User: An aspartate sits amid the hydrophobic side chains of one helix on this target, an HPt domain-containing protein from a Rhodospirillaceae bacterium. These are the sequences.

Target: MAEKGQENGAYQLITPPNLLKAKVGKGGMGRIDPDLIKHAETVVDSLGNEFAETVSREILHVMELAMDLETDPAKAADIMKNIRRVAHDLRGQGATYGYDLISDVAECLFQYTDRLSSAAELNPEVLRAHADAMRAIIKNDVKGDGGVVGIDLVASLDALVLRMTG

Starting nanobody: QVQLVESGGGLVQAGGSLRLSCTASGRTDSLYYMAWFRQAPGKEREFLATVRWKNGGAYYMDSVKGRFTISRDKGKNTVYLQMDSLKPEDTAVYYCTAILKDDPGKHYWGQGTQVTVSS

This is the structural model for those sequences.
Amino acid sequence: MAEKGQENGAYQLITPPNLLKAKVGKGGMGRIDPDLIKHAETVVDSLGNEFAETVSREILHVMELAMDLETDPAKAADIMKNIRRVAHDLRGQGATYGYDLISDVAECLFQYTDRLSSAAELNPEVLRAHADAMRAIIKNDVKGDGGVVGIDLVASLDALVLRMTG
Amino acid sequence: QVQLVESGGGLVQAGGSLRLSCTASGRTDSLYYMAWFRQAPGKEREFLATVRWKNGGAYYMDSVKGRFTISRDKGKNTVYLQMDSLKPEDTAVYYCTAILKDDPGKHYWGQGTQVTVSS
Repeated sequence: MAEKGQENGAYQLITPPNLLKAKVGKGGMGRIDPDLIKHAETVVDSLGNEFAETVSREILHVMELAMDLETDPAKAADIMKNIRRVAHDLRGQGATYGYDLISDVAECLFQYTDRLSSAAELNPEVLRAHADAMRAIIKNDVKGDGGVVGIDLVASLDALVLRMTG
Repeated sequence: QVQLVESGGGLVQAGGSLRLSCTASGRTDSLYYMAWFRQAPGKEREFLATVRWKNGGAYYMDSVKGRFTISRDKGKNTVYLQMDSLKPEDTAVYYCTAILKDDPGKHYWGQGTQVTVSS
């Protein structure tokens, strides 16, 4: 359980120490307050977990928007605006938190909305495909480029978008 | 803003191989993906394969998977389509296309190159 990038830990390593590690409790050198150490470890995990939690909430949001689109197609323009905002935000955040694949999926989704001739062409199955890809990345804690499987996952989304807009 | 030129087409017998190339010029620093389509006489244009420029990830339609291989050379701004085990049904004009990441909504197309597979 020690911090420090265990090889089989969540992100295993790649996160630099949080500035909160520079704080020590009241003790200085000798014994550090155990609650402070636990809090510092929780803060490091929570930065990674906060992004995963954010992506999980946006996945649910995209799924809800897909359902709303099926229920009321007249909302397509508003739904497209929300999808673009979600994609824009996740694209930037994914790179910041070491989830390059999340940023790639978000970019693919953003490009999809830009390539449509009108909001009426927005397809809920395309939205769900992107949400499912993000869920798979987060559930498996796939950081970086995700290896061959992750790269091929994103390429399959590119192909889907190309077919649906090309 | 980007120009695409295909080459490598020609006449080949069934079972043979060809390698198509498509070279991009202009704003190639923004390439997002490149892809191959084909259009046979009297048919709709058909998507075949795509490669993401950043990392080389590739996807293939079932009709060509296992026979065709897409790849790219970033240094030459070129995408390739290696076509093996060619069939008469592969006869078509082959087109390359590209998307730039900072010019969304615009697909760039090459002029096409003819591939004819004889029995």

How does the binder meet that aspartate?

Reply: Numbering sequentially along each chain, it is target D158, which hydrogen-bonds with binder Y32 and forms a salt bridge with binder R52. Every structure and outcome here is computed, and none is measured.

User: The first step is G57L in CDR2, where the glycine grazes target I151 and A155. Good or bad for predicted binding?

Reply: Bad, so the starting design remains the incumbent. The variant has no reliable pose, leaving any explanation tentative, but the loop may need glycine's small size or flexibility.

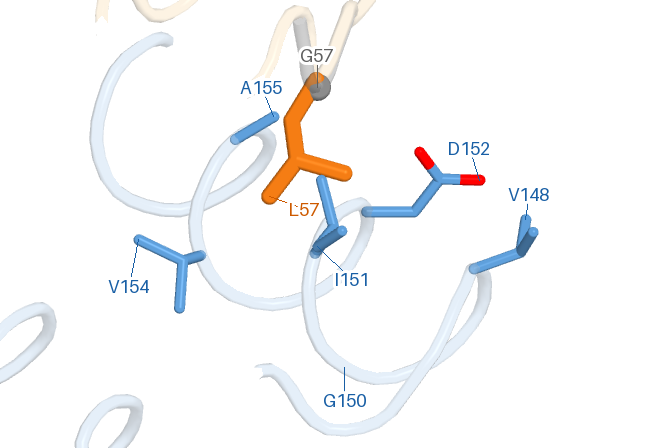
G57L laid onto the earlier pose near target I151 and A155, with the old side chain gray, the new one orange and target residues blue. In every panel, a dashed line is a polar contact in that particular model; only those that persist from model to model count as bonds in the text.

User: Binder Y33, in CDR1, rests against target L162. Would swapping the incumbent for Y33I improve the prediction?

Reply: Yes, greatly, and Y33I is carried forward. I33 lies against target D158, while binder T50 reaches L162 and binder R45 hydrogen-bonds to the backbone of target G166. Binder Y32 loses its bond to D158, and binder F37 leaves L162. Removing the bulky ring may let the surfaces settle together better.

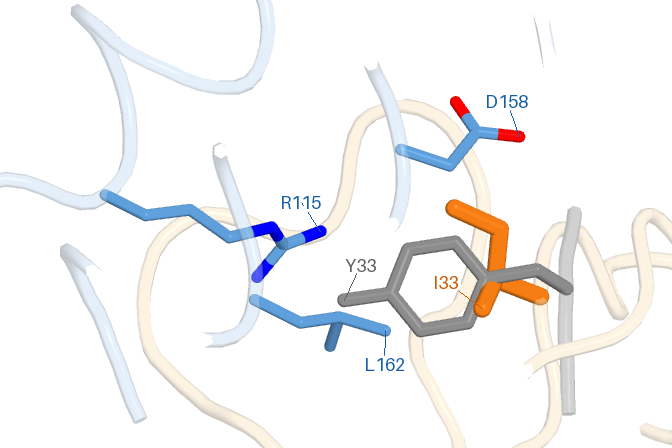
Y33I with target R115, D158 and L162.

User: In CDR3, I99 leans on target R115. What would you expect I99H to do to binding strength?

Reply: Probably nothing, so I99 stays. The histidine hydrogen-bonds to R115 and touches target L162, which binder I33 now also reaches. The new bond may merely repay the cost of taking polar groups out of water.

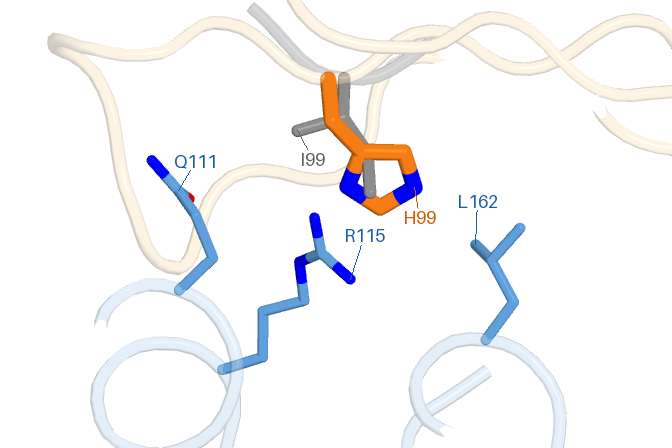
I99H with target Q111, R115 and L162.

User: Is G57R, at the glycine beside target I151 and A155, good or bad in the model?

Reply: Very bad, and it is dropped. The arginine forms salt bridges with target D100 and D104, but the pose shifts. Binder I33, R45 and F47 lose their respective contacts with target D158, G166 and R163. The new charge pairs seem to come at the expense of the wider fit.

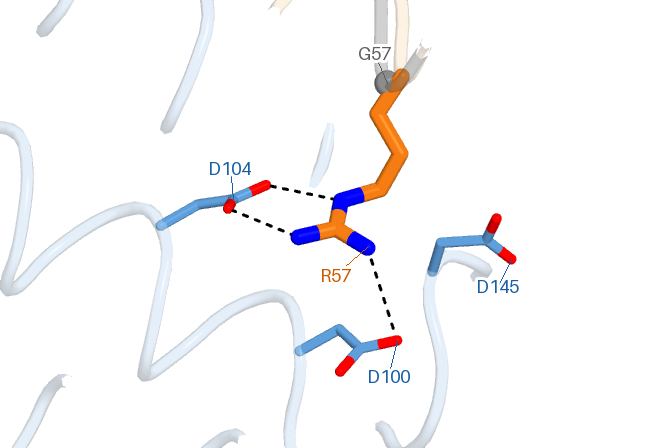
G57R with target D100, D104 and D145, the old binder laid onto the new pose.

User: Binder R52, in CDR2, forms salt bridges with target D104 and D158 and touches V154. Would R52Y improve on the incumbent?

Reply: No, it is a large predicted setback, with no dependable pose. R52 stays. A neutral tyrosine cannot balance the aspartates, which suggests that arginine's charge and reach anchor this loop.

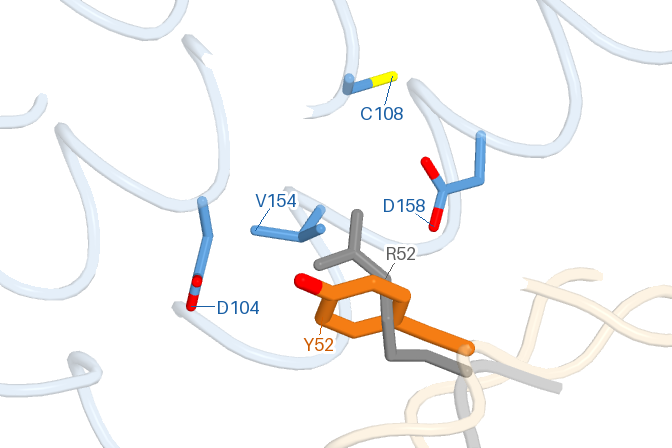
R52Y with target D104, V154 and D158.

User: Binder I33 contacts target D158, and binder N55 contacts target I151. What should I33T with N55L do to binding?

Reply: Probably weaken it, so neither is kept. T33 still meets D158, L55 moves over to target V154, and binder K54 loses its salt bridge with target D104. That loss could matter, though the mutations' effects cannot be separated.

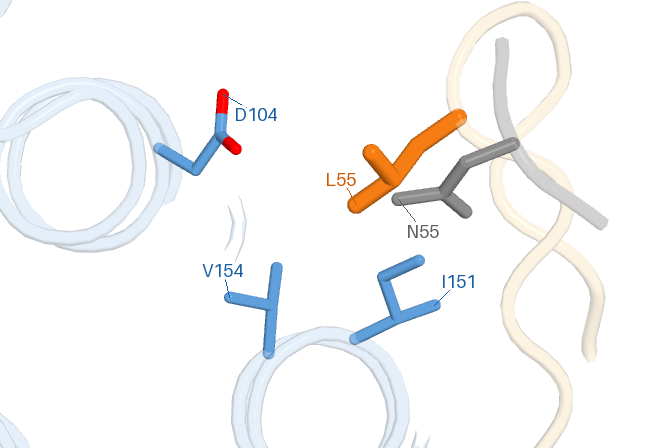
N55L with target D104, I151 and V154.

User: Now I33R with L100A. Binder I33 sits against target D158, and binder L100 brushes target Q111 and R115. Good or bad?

Reply: Bad, by prediction, and the incumbent stands. R33 forms a salt bridge with D158 but also comes near the positive R115. A100 makes no lasting contact, and binder R45 loses its bond to target G166. Repulsion may offset the salt bridge, or the missing leucine may be responsible.

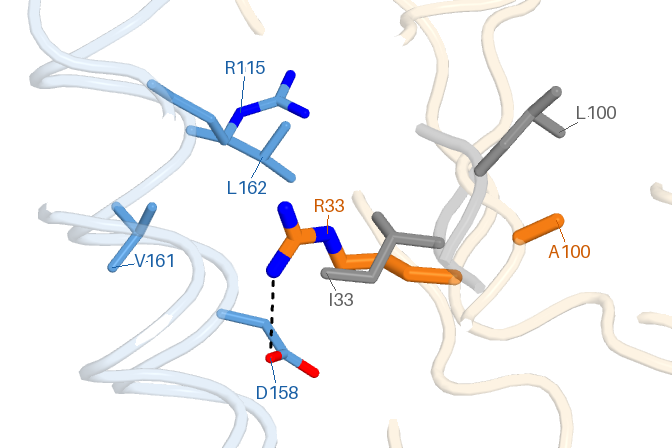
I33R and L100A with target R115, D158 and L162.

User: Binder K101 lightly touches target E107 and Q111, and I33 still meets target D158. Would I33Y with K101Y be an improvement?

Reply: No, the computed setback is large, and both are dropped. Y101 lies against E107, and its backbone hydrogen-bonds to Q111. Y33 contacts D158 and target L162, binder Y32 and F37 regain their starting contacts, and binder T50 leaves L162. Undoing the helpful Y33I is the likely cause, although this pair cannot establish that.

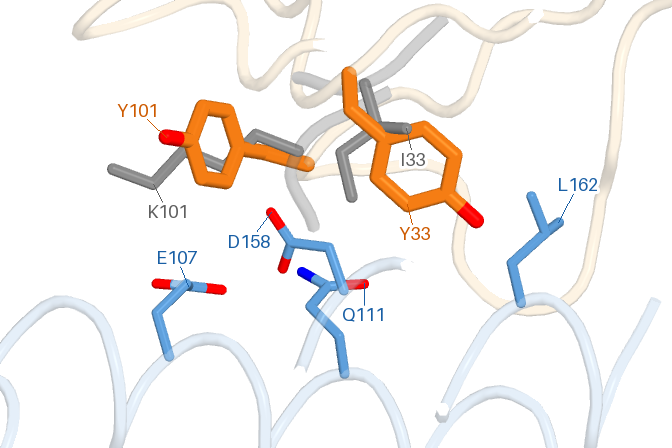
I33Y and K101Y with target E107, Q111, D158 and L162.

User: Binder D102, in CDR3, has no stable contact with the target. What do you expect from D102Y?

Reply: Probably no change in binding, so D102 stays. The tyrosine finds no lasting partner either, suggesting that this position lies outside the working interface.

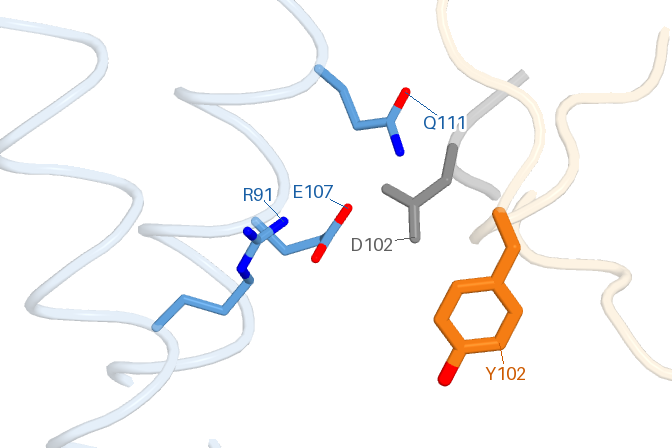
D102Y with target R91, E107 and Q111.

User: Binder H107, in CDR3, skims target R115, L162, T165 and G166. Is H107Q good or bad for modelled binding?

Reply: Good, and it joins Y33I in the incumbent. The glutamine only brushes R115, L162 and G166, so the contacts do not explain the gain.

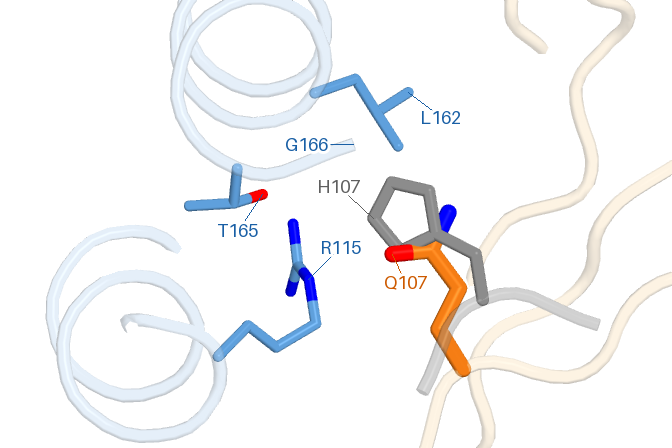
H107Q with target R115, L162, T165 and G166.

User: In this incumbent, binder I99 rests on target R115 and binder K101 on target E107. Would swapping in I99G with K101Y help?

Reply: Yes, it is a predicted improvement, and both are carried forward. G99 has no persistent contact, while Y101 lies against E107. Hydrogen bonds appear from binder Y32 to target D158, from binder R52 to the backbone of target D104, and from the backbone of binder L100 to target Q111. Glycine may let CDR3 settle while the ring supplies a broad surface, but neither mutation can be credited alone.

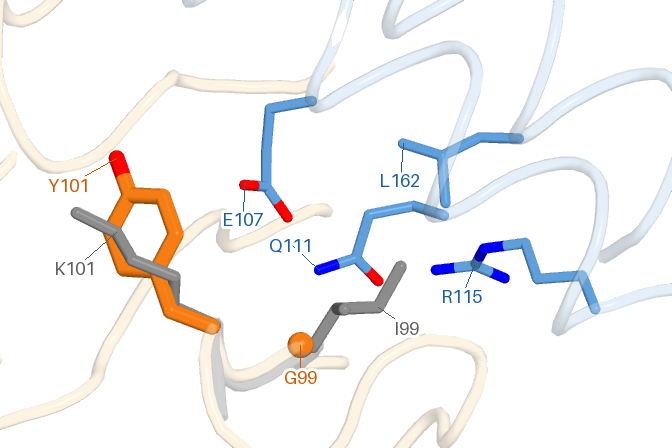
I99G and K101Y with target E107, Q111, R115 and L162.

User: Binder G57 still just reaches target I151 and A155. How would you expect G57K to affect binding strength?

Reply: It probably weakens it, so glycine stays. The lysine lies along I151 and A155 and forms a salt bridge with target D152, so its contacts do not account for the loss. As with leucine and arginine, a side chain here may disturb the shape of CDR2.

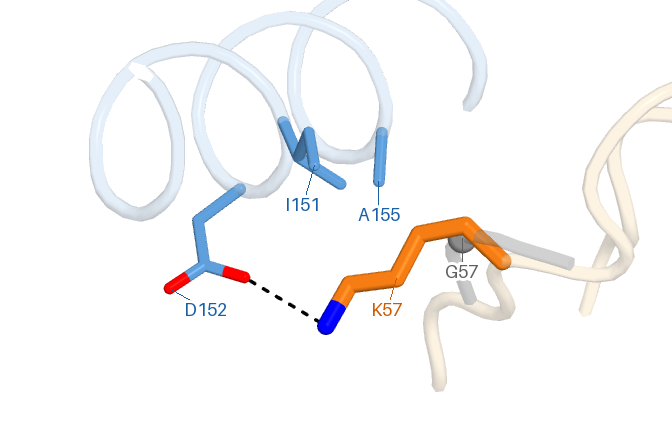
G57K with target I151, D152 and A155.

User: Binder P104, in CDR3, sits against target F110 and D114. Good or bad: P104R?

Reply: Neither, in the prediction, and proline stays. The arginine only grazes D114. The backbone of binder G105 loses its hydrogen bond to target Q111, while binder D102 gains a salt bridge with target R91. These changes may cancel out.

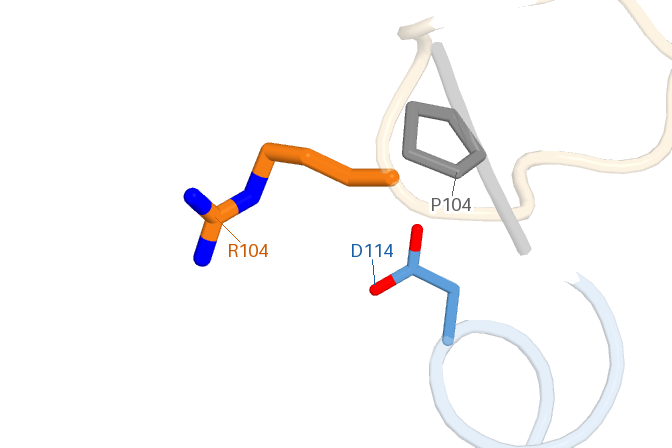
P104R with target D114, the old binder laid onto the new pose.

User: Binder Y32 lies against target E107 and Q111 and hydrogen-bonds to D158, while G57 skirts target I151 and A155. Would Y32T with G57P improve the incumbent?

Reply: No, it is predicted to be far worse, and both are discarded. T32 scarcely reaches E107 and Q111, and its bond to D158 is gone, while P57 touches I151. Binder L100 and G105 lose their backbone bonds to Q111, and binder Q107 loses a hydrogen bond to target R115. The tyrosine may brace CDR3, but the proline could also be at fault.

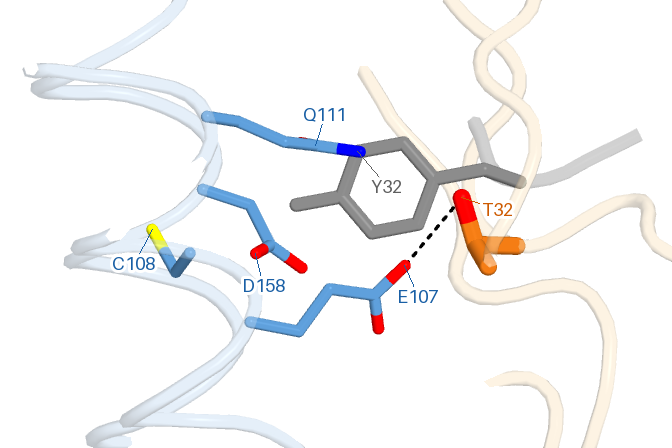
Y32T with target E107, Q111 and D158.

User: Binder Y101 rests on target E107. What would you expect of Y101E?

Reply: Probably weaker binding, so Y101 stays. The glutamate puts a negative charge beside E107, and repulsion together with the loss of the ring is the likely reason.

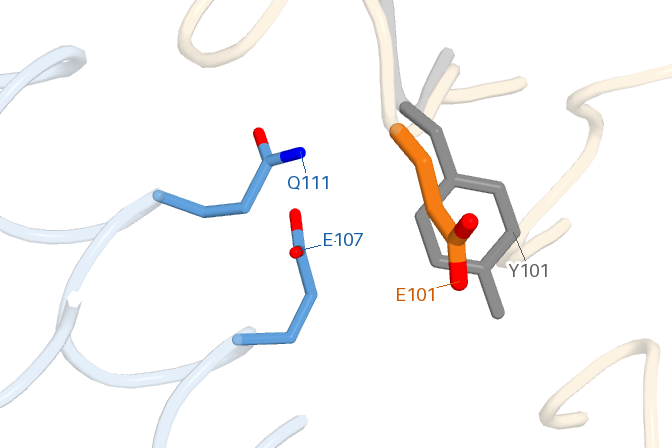
Y101E with target E107 and Q111.

User: Is P104G, at the proline against target F110 and D114, good or bad for predicted binding?

Reply: Neither, and the incumbent holds. Glycine only brushes D114. As with arginine here, binder G105 loses its bond to target Q111 and binder D102 pairs with target R91, so this stretch of loop seems to have comparable alternative arrangements.

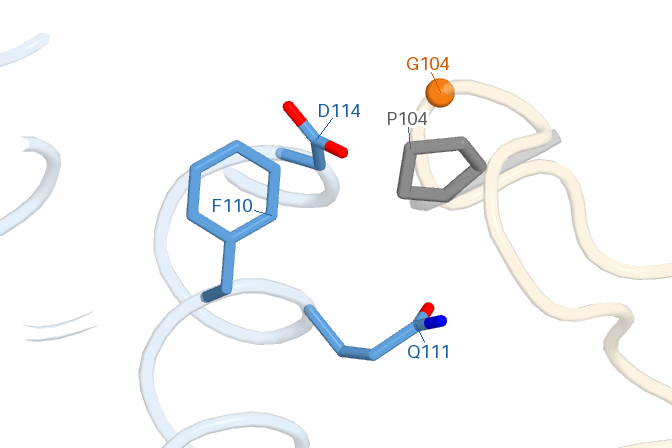
P104G with target F110, Q111 and D114.

User: Which design is best overall?

Reply: The one carrying Y33I, I99G, K101Y and H107Q, which is predicted to bind far better than the start, with a confidently modelled interface.

Final nanobody: QVQLVESGGGLVQAGGSLRLSCTASGRTDSLYIMAWFRQAPGKEREFLATVRWKNGGAYYMDSVKGRFTISRDKGKNTVYLQMDSLKPEDTAVYYCTAGLYDDPGKQYWGQGTQVTVSS

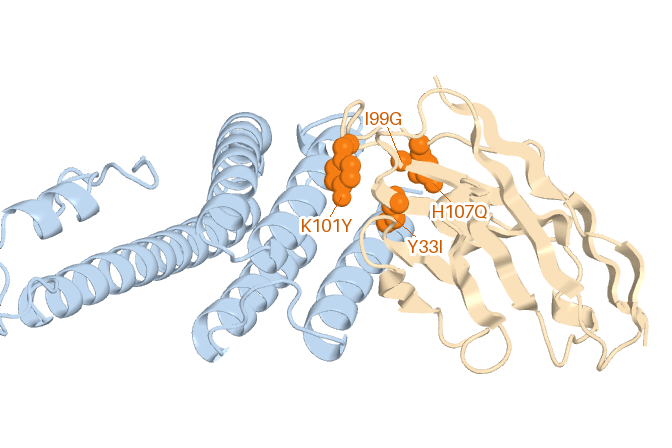
The whole final complex, with the target pale blue, the binder pale orange and side chains that differ from the start as orange spheres.

User: What does this target want from a binder?

Reply: The predictions favor positive charge facing target D104 and D158, supplied by binder R52, with K54 also meeting D104. They favor a compact hydrophobic isoleucine at binder position 33 and glycine at 57. Binder F47, T50 and Y59 cover the target's hydrophobic stretch of A155, A159 and L162, though none was varied.

Around target E107, Q111 and R115, the favored design has tyrosines at binder positions 32 and 101, glycine at 99 and glutamine at 107, with the CDR3 backbone hydrogen-bonding to Q111. The evidence for Y32 and G99 comes only from paired mutations. Binder positions 102 and 104 tolerate the changes tried.

The predictions disfavor a bulky ring at binder position 33, long side chains at 57, losing the arginine at 52, and negative charge beside target E107. An added salt bridge is no guarantee of a better prediction, especially when the surrounding fit shifts to accommodate it.